The starting design was a helical minibinder of 90 residues, which sat with its first two helices against the nucleoside triphosphatase YtkD from Bacillaceae. All structures and outcomes described here were computed, and none was measured.

Target sequence: MEKFLDYNGYQVELSLGAADFQIIPKHVLVIAIYKGGWLLTRHKIRGLEFPGGKVEEGETLEEAAKRELYEETGGKASQLIRIGTYKVNQQKPFAKAIFFAEVNFLQDKGDYLETDGPQIWSGDLKSVKEDDRFSFVMKDDVVTQSLKYLCEQGFIQK

Starting design: SKYLRKALFNAIKNLIVPAHNILDILEDNEDVDRLKKRLLKLIEKAKEALRKGEGKEKFDELFKEYEEIEKELKKVVKEQEEEEKRRKNQ

Folding the sequences together gives this model.
Amino acid sequence: MEKFLDYNGYQVELSLGAADFQIIPKHVLVIAIYKGGWLLTRHKIRGLEFPGGKVEEGETLEEAAKRELYEETGGKASQLIRIGTYKVNQQKPFAKAIFFAEVNFLQDKGDYLETDGPQIWSGDLKSVKEDDRFSFVMKDDVVTQSLKYLCEQGFIQK
Amino acid sequence: SKYLRKALFNAIKNLIVPAHNILDILEDNEDVDRLKKRLLKLIEKAKEALRKGEGKEKFDELFKEYEEIEKELKKVVKEQEEEEKRRKNQ
């Protein structure tokens, strides 16, 4: 269990490996790779970020992760693993399930809705905090800690 | 002036981003969806105004549109807070 402040100053509780929160996640975050690069989406308001969004009625967390990945990037995962959960302790608390996805195919789509579609990022993600192209989603310790965990587990190289 | 125009764009973006984040956290409904779409259209108008070199008058129109969206956003937030209280009190 890790605790820190997010980009907006709210306390975050992050659990990687085994999640044990009292709140059921209603959002997903998908840390995705494609052909050796980070598979991001270009959110029209927020900027470059990993795919994610709300779980729809009747969906499992895995189904929501696959749907959001596809909707926002056209990506189809060959491997999709739930790696943890994080909870934001603002006035109305919410939680996101965190997935790791190895993507083996990008479908070119005509419409990516709230995003302008996929962006493959080949640089590191440690220096993006000062880059105005990136969403605040990419700028707190949730992503940093998740990448550290993925590296420690052997899913990605450092 | 290019600096003023960029400052006005950044000011409205700094209003739009947090408002959209609030809507993403709320329970989905027709009002939430409509407000998200209005914010998406508003940010596109702001980007176009910046690209076209529009002046303060144009950005004042966009800020006024944001104020109307913010008014409705506050109403939707209050409505969902009241609904949540009723569910907890059963």

The binder's Ile16, Val17 and His20 on helix 1, with Leu40 and Ile43 on helix 2, gathered around Ile45 in a target loop. Binder Asp24 and Asp28 formed salt bridges with target Arg46 and Lys54, respectively. Each trial made one swap in the incumbent, the best binder design so far, and was judged against it.

Trial 1 changed Leu39 to Tyr on helix 2, where the leucine grazed target Ile45. The modelled interface held level. Tyrosine also only brushed Ile45, suggesting a peripheral position, although binder His20 lost its hydrogen bond to target Arg46.

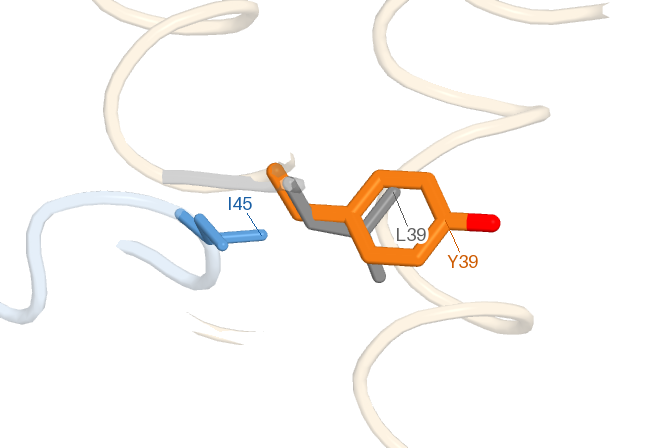
Leu39 to Tyr beside target Ile45, with the old side chain gray, the new one orange and target residues blue. These views use one predicted model apiece and draw its polar contacts as dashes; the text counts only contacts that most of the models share.

In trial 2, the swap was Ile43 to Glu, at a residue that rested against target Ile45. The modelled interface deteriorated sharply, and the binder could not be placed reliably. Burying a carboxylate against a hydrophobic side chain was probably too costly.

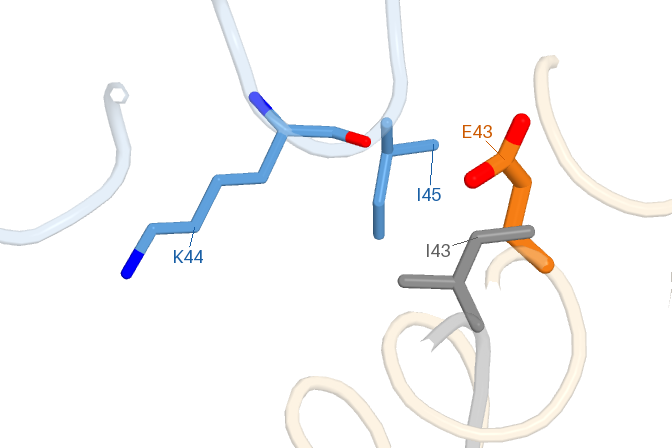
Ile43 to Glu, with target Lys44 and Ile45.

Lys47 on binder helix 2 donated a hydrogen bond to the backbone of target Lys44, and trial 3 changed Lys47 to Asp. The modelled interface deteriorated. Aspartate found no lasting contact, presumably because it is shorter and cannot donate that bond.

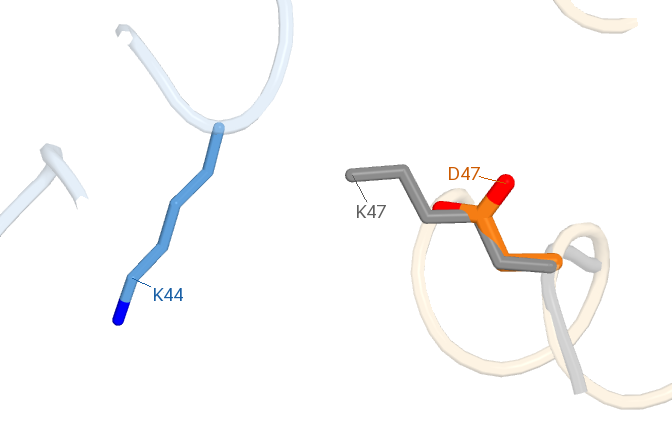
Lys47 to Asp, with target Lys44.

Trial 4 took His20 to Arg. The histidine lay against target Ile45 and hydrogen-bonded to target Arg46. A large deterioration of the modelled interface followed, leaving the pose uncertain. A long, positive side chain may have been repelled by Arg46.

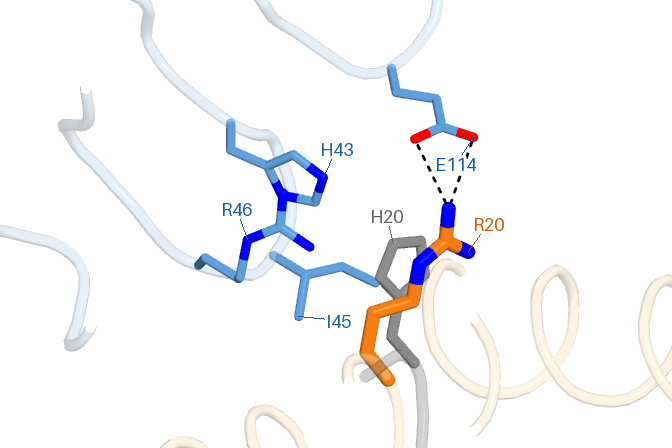
His20 to Arg among target His43, Ile45, Arg46 and Glu114.

The same histidine, touching target Ile45 and Arg46, was replaced in trial 5, His20 to Met. The modelled interface improved, and this variant became the incumbent. Methionine kept the Ile45 packing without the hydrogen bond, which suggested that a good nonpolar fit mattered more here than the polar link.

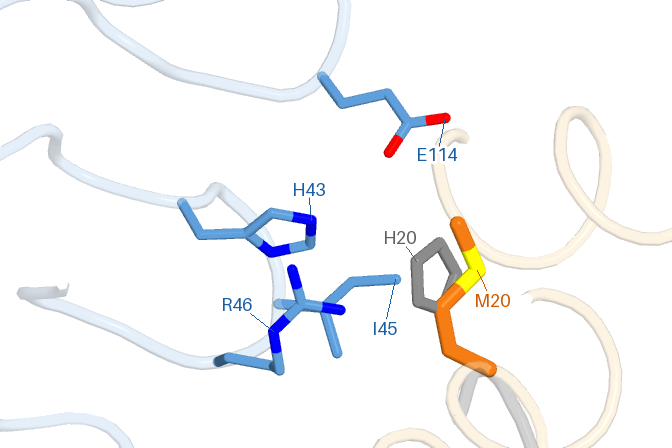
His20 to Met among target His43, Ile45, Arg46 and Glu114.

Trial 6 changed Met20 to Ile, replacing the side chain that now leaned on target Ile45. The modelled interface improved, and Ile20 was carried forward. It too packed against Ile45, while binder Asn21 gained a hydrogen bond to target Arg46 and binder Val17 left target Phe136. Isoleucine may have seated helix 1 more favorably against the loop.

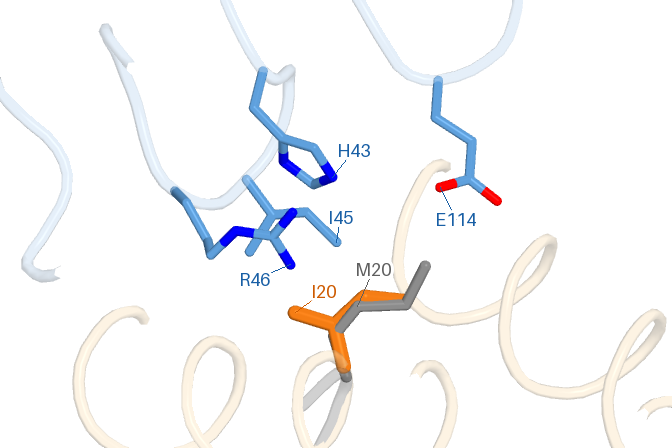
Met20 to Ile among target His43, Ile45, Arg46 and Glu114.

Trial 7 swapped Lys13 to Ile on helix 1, where the lysine made only glancing contact with target Ile45 and Asp132. The modelled interface deteriorated greatly, with no dependable placement of the binder. Such light contacts did not explain so large an effect.

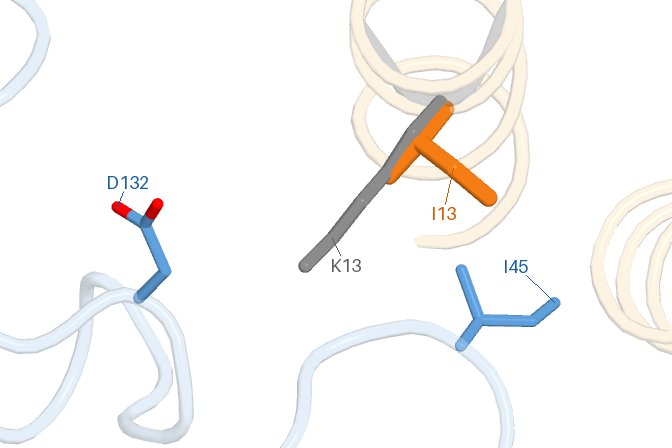
Lys13 to Ile, laid onto the earlier design's pose, with target Ile45 and Asp132.

Binder Ile20 was packed against target Ile45 when trial 8 changed Ile20 to Leu. The modelled interface deteriorated severely. Leucine still reached Ile45 and binder Val17 regained target Phe136, but the hydrogen bond from binder Asn21 to target Arg46 disappeared. Since the two side chains are isomers, shape was a likelier cause than hydrophobicity.

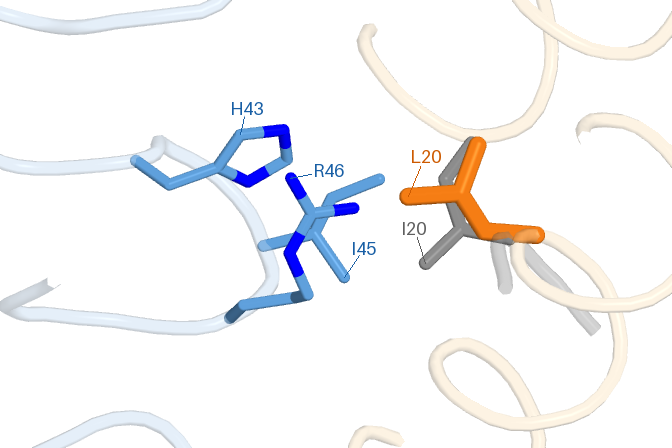
Ile20 to Leu, with target His43, Ile45 and Arg46.

In trial 9, Asn21 to Trp replaced a helix 1 residue that hydrogen-bonded to target Arg46 and lay against target Phe136. The modelled interface deteriorated sharply, and no clear pose emerged. The indole was probably too bulky and could not accept the hydrogen bond as the amide had.

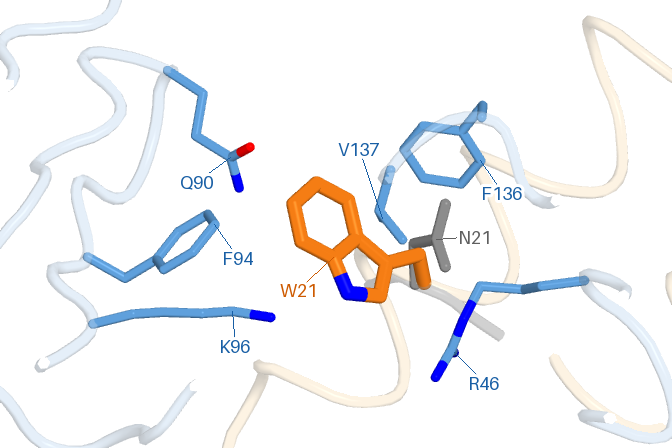
Asn21 to Trp, with target residues including Arg46, Phe94 and Phe136.

Trial 10 changed Leu23 to Tyr near the end of helix 1, where the leucine just reached target Lys54. The modelled interface deteriorated heavily. The binder's position became uncertain, perhaps because the ring crowded its surroundings, though the contacts gave no clear reason.

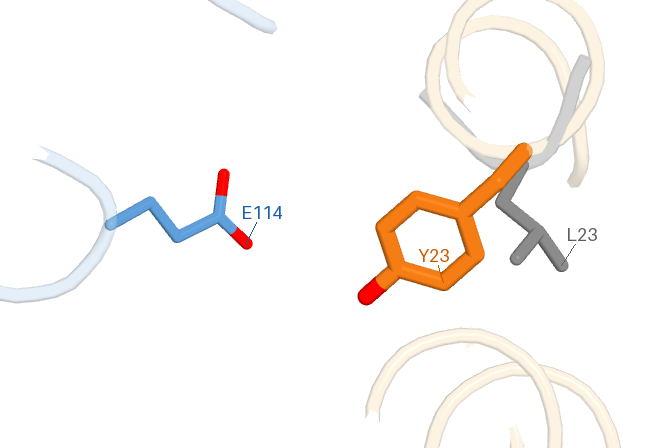
Leu23 to Tyr, with target Glu114.

Ile16 to Tyr, in trial 11, altered another helix 1 residue in contact with target Ile45. The deterioration of the modelled interface was large, and the binder had no reliable pose. A big ring with a polar tip may not have fitted among the side chains around Ile45.

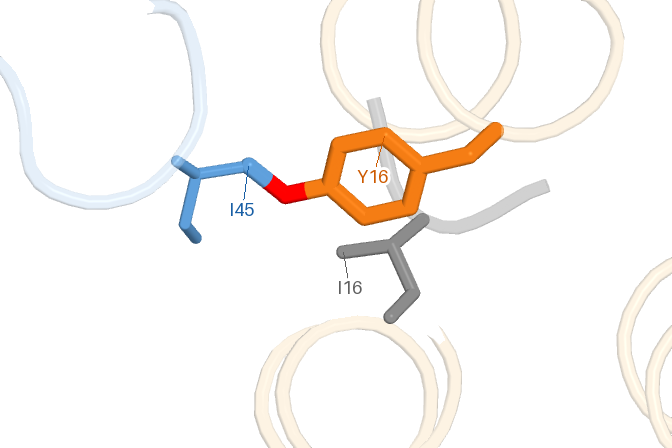
Ile16 to Tyr, with target Ile45.

Trial 12 took Leu26 to Asp in the binder loop after helix 1, where the leucine made a backbone hydrogen bond to target Lys54. The modelled interface deteriorated greatly, and the binder could not be positioned with confidence. Aspartate offers the same backbone atoms, so the swap may instead have disturbed the loop's shape.

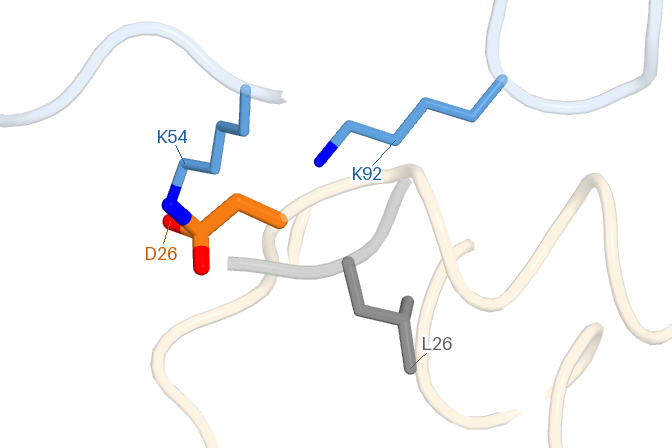
Leu26 to Asp, with target Lys54 and Lys92.

Trial 13 swapped Ile16 to Leu, where the isoleucine pressed against target Ile45. The modelled interface improved, making this the incumbent. Leucine only skimmed Ile45, but binder Val17 recovered its contact with target Phe136. Binder Asp28 stopped packing against target Lys54, and binder Glu84 lost a salt bridge to target Lys92. A small adjustment of helix 1 may have helped, though these mixed changes left the cause open.

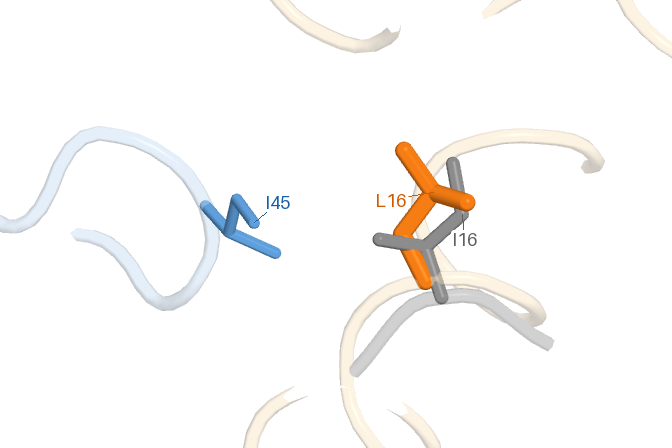
Ile16 to Leu, with target Ile45.

In trial 14, Leu39 to Ala trimmed the helix 2 side chain that brushed target Ile45. The modelled interface was essentially unchanged. Alanine stayed in faint contact with Ile45, and binder Leu40 gained packing against target Glu114. As with tyrosine, side-chain size seemed to matter little here.

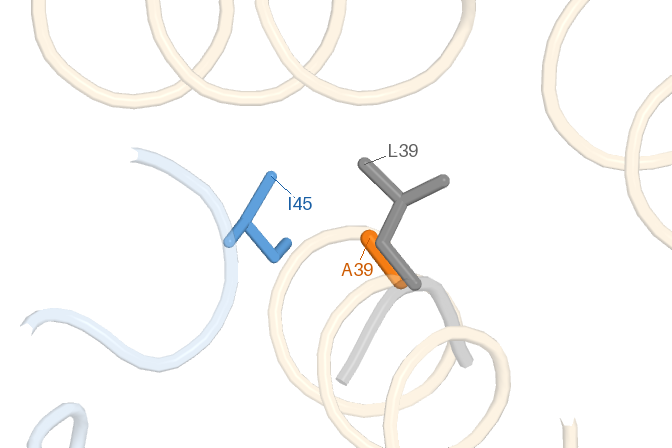
Leu39 to Ala, with target Ile45.

On binder helix 3, Glu81 lightly touched target Gln91, and trial 15 changed Glu81 to Asn. The modelled interface stayed about the same. Asparagine grazed target Lys92, binder Glu84 regained its salt bridge to that lysine, and binder Leu40 met target Glu114. These contacts apparently added little overall.

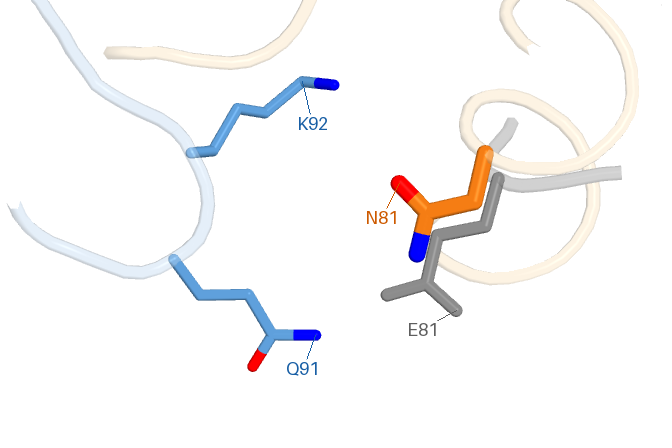
Glu81 to Asn, with target Gln91 and Lys92.

Trial 16 changed Val17 to Ile, enlarging a residue nestled against target Ile45, Arg46 and Phe136. The modelled interface held steady. Isoleucine kept Ile45 and Arg46 but lost Phe136, while binder Leu40 picked up target Glu114, so the gain and loss may have balanced.

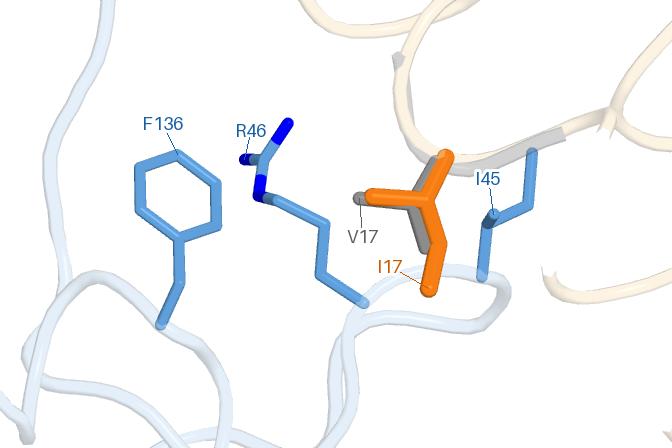
Val17 to Ile, with target Ile45, Arg46 and Phe136.

In the incumbent, Ile20 packed against target His43 and Ile45, and trial 17 swapped Ile20 to Asn. The modelled interface deteriorated sharply. Asparagine retained only Ile45, and binder Asn21 lost its hydrogen bond to target Arg46. A small polar amide was probably a poor substitute for close nonpolar packing.

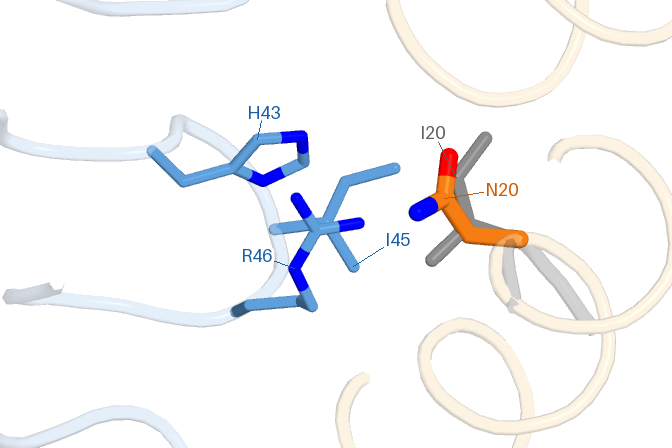
Ile20 to Asn, with target His43, Ile45 and Arg46.

Trial 18 changed Ile20 to Phe at the same contact with target His43 and Ile45. The modelled interface remained comparable, and the incumbent stayed. Phenylalanine kept both partners and reached target Glu114, while binder Asp28 packed against target Lys54 again. The flat ring appeared to offer another way of covering this surface.

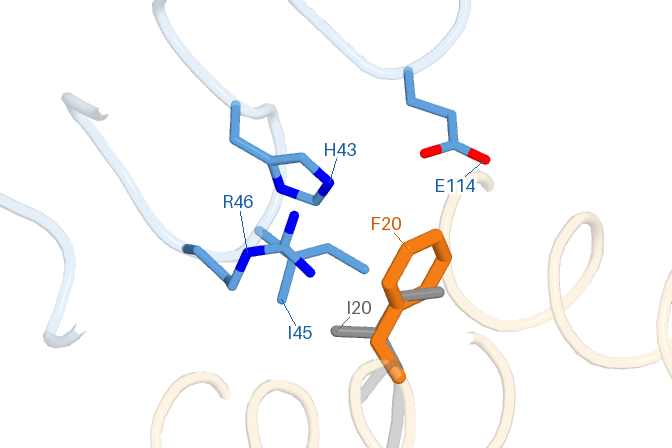
Ile20 to Phe among target His43, Ile45, Arg46 and Glu114.

The best design overall was the incumbent from trial 13, which differed from the start by Ile16 to Leu and His20 to Ile. Its modelled interface was greatly improved over the start and was predicted with confidence.

Final design: SKYLRKALFNAIKNLLVPAINILDILEDNEDVDRLKKRLLKLIEKAKEALRKGEGKEKFDELFKEYEEIEKELKKVVKEQEEEEKRRKNQ

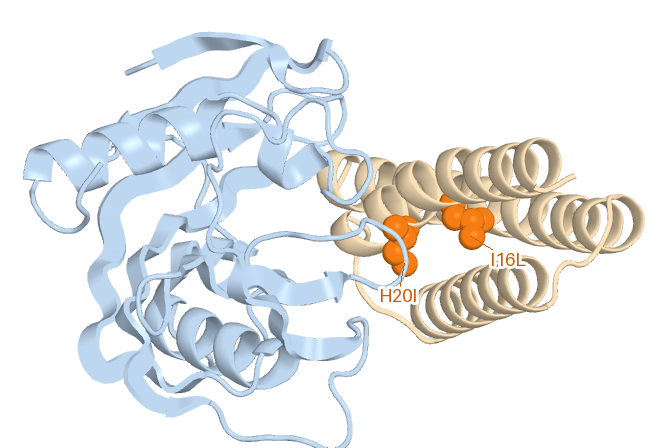
The whole final complex, with the target pale blue, the binder pale orange and the side chains that differ from the start as orange spheres.

The predictions favored a binder that surrounded target Ile45 with well-fitting hydrophobic side chains, here Val17, Ile20, Leu40 and Ile43. Binder position 20 did best with Ile or Phe, both of which also reached target His43. Met ranked above His there, while Leu, Asn and Arg fared badly, so hydrophobicity alone was not enough. Position 16 favored Leu over Ile, position 17 accepted Val or Ile, and positions 39 and 81 tolerated the swaps tried.

Around that patch, the favored design kept polar links from binder Asn21 and Asp24 to target Arg46, from the binder's Leu26 backbone and Asp28 to target Lys54, and from binder Lys47 to the target's Lys44 backbone and Asp116. Binder Ile25, which was never varied, rested on target Phe94. The predictions argued against acidic residues at binder positions 26, 43 and 47, large aromatics at 16, 21 and 23, and isoleucine in place of Lys13.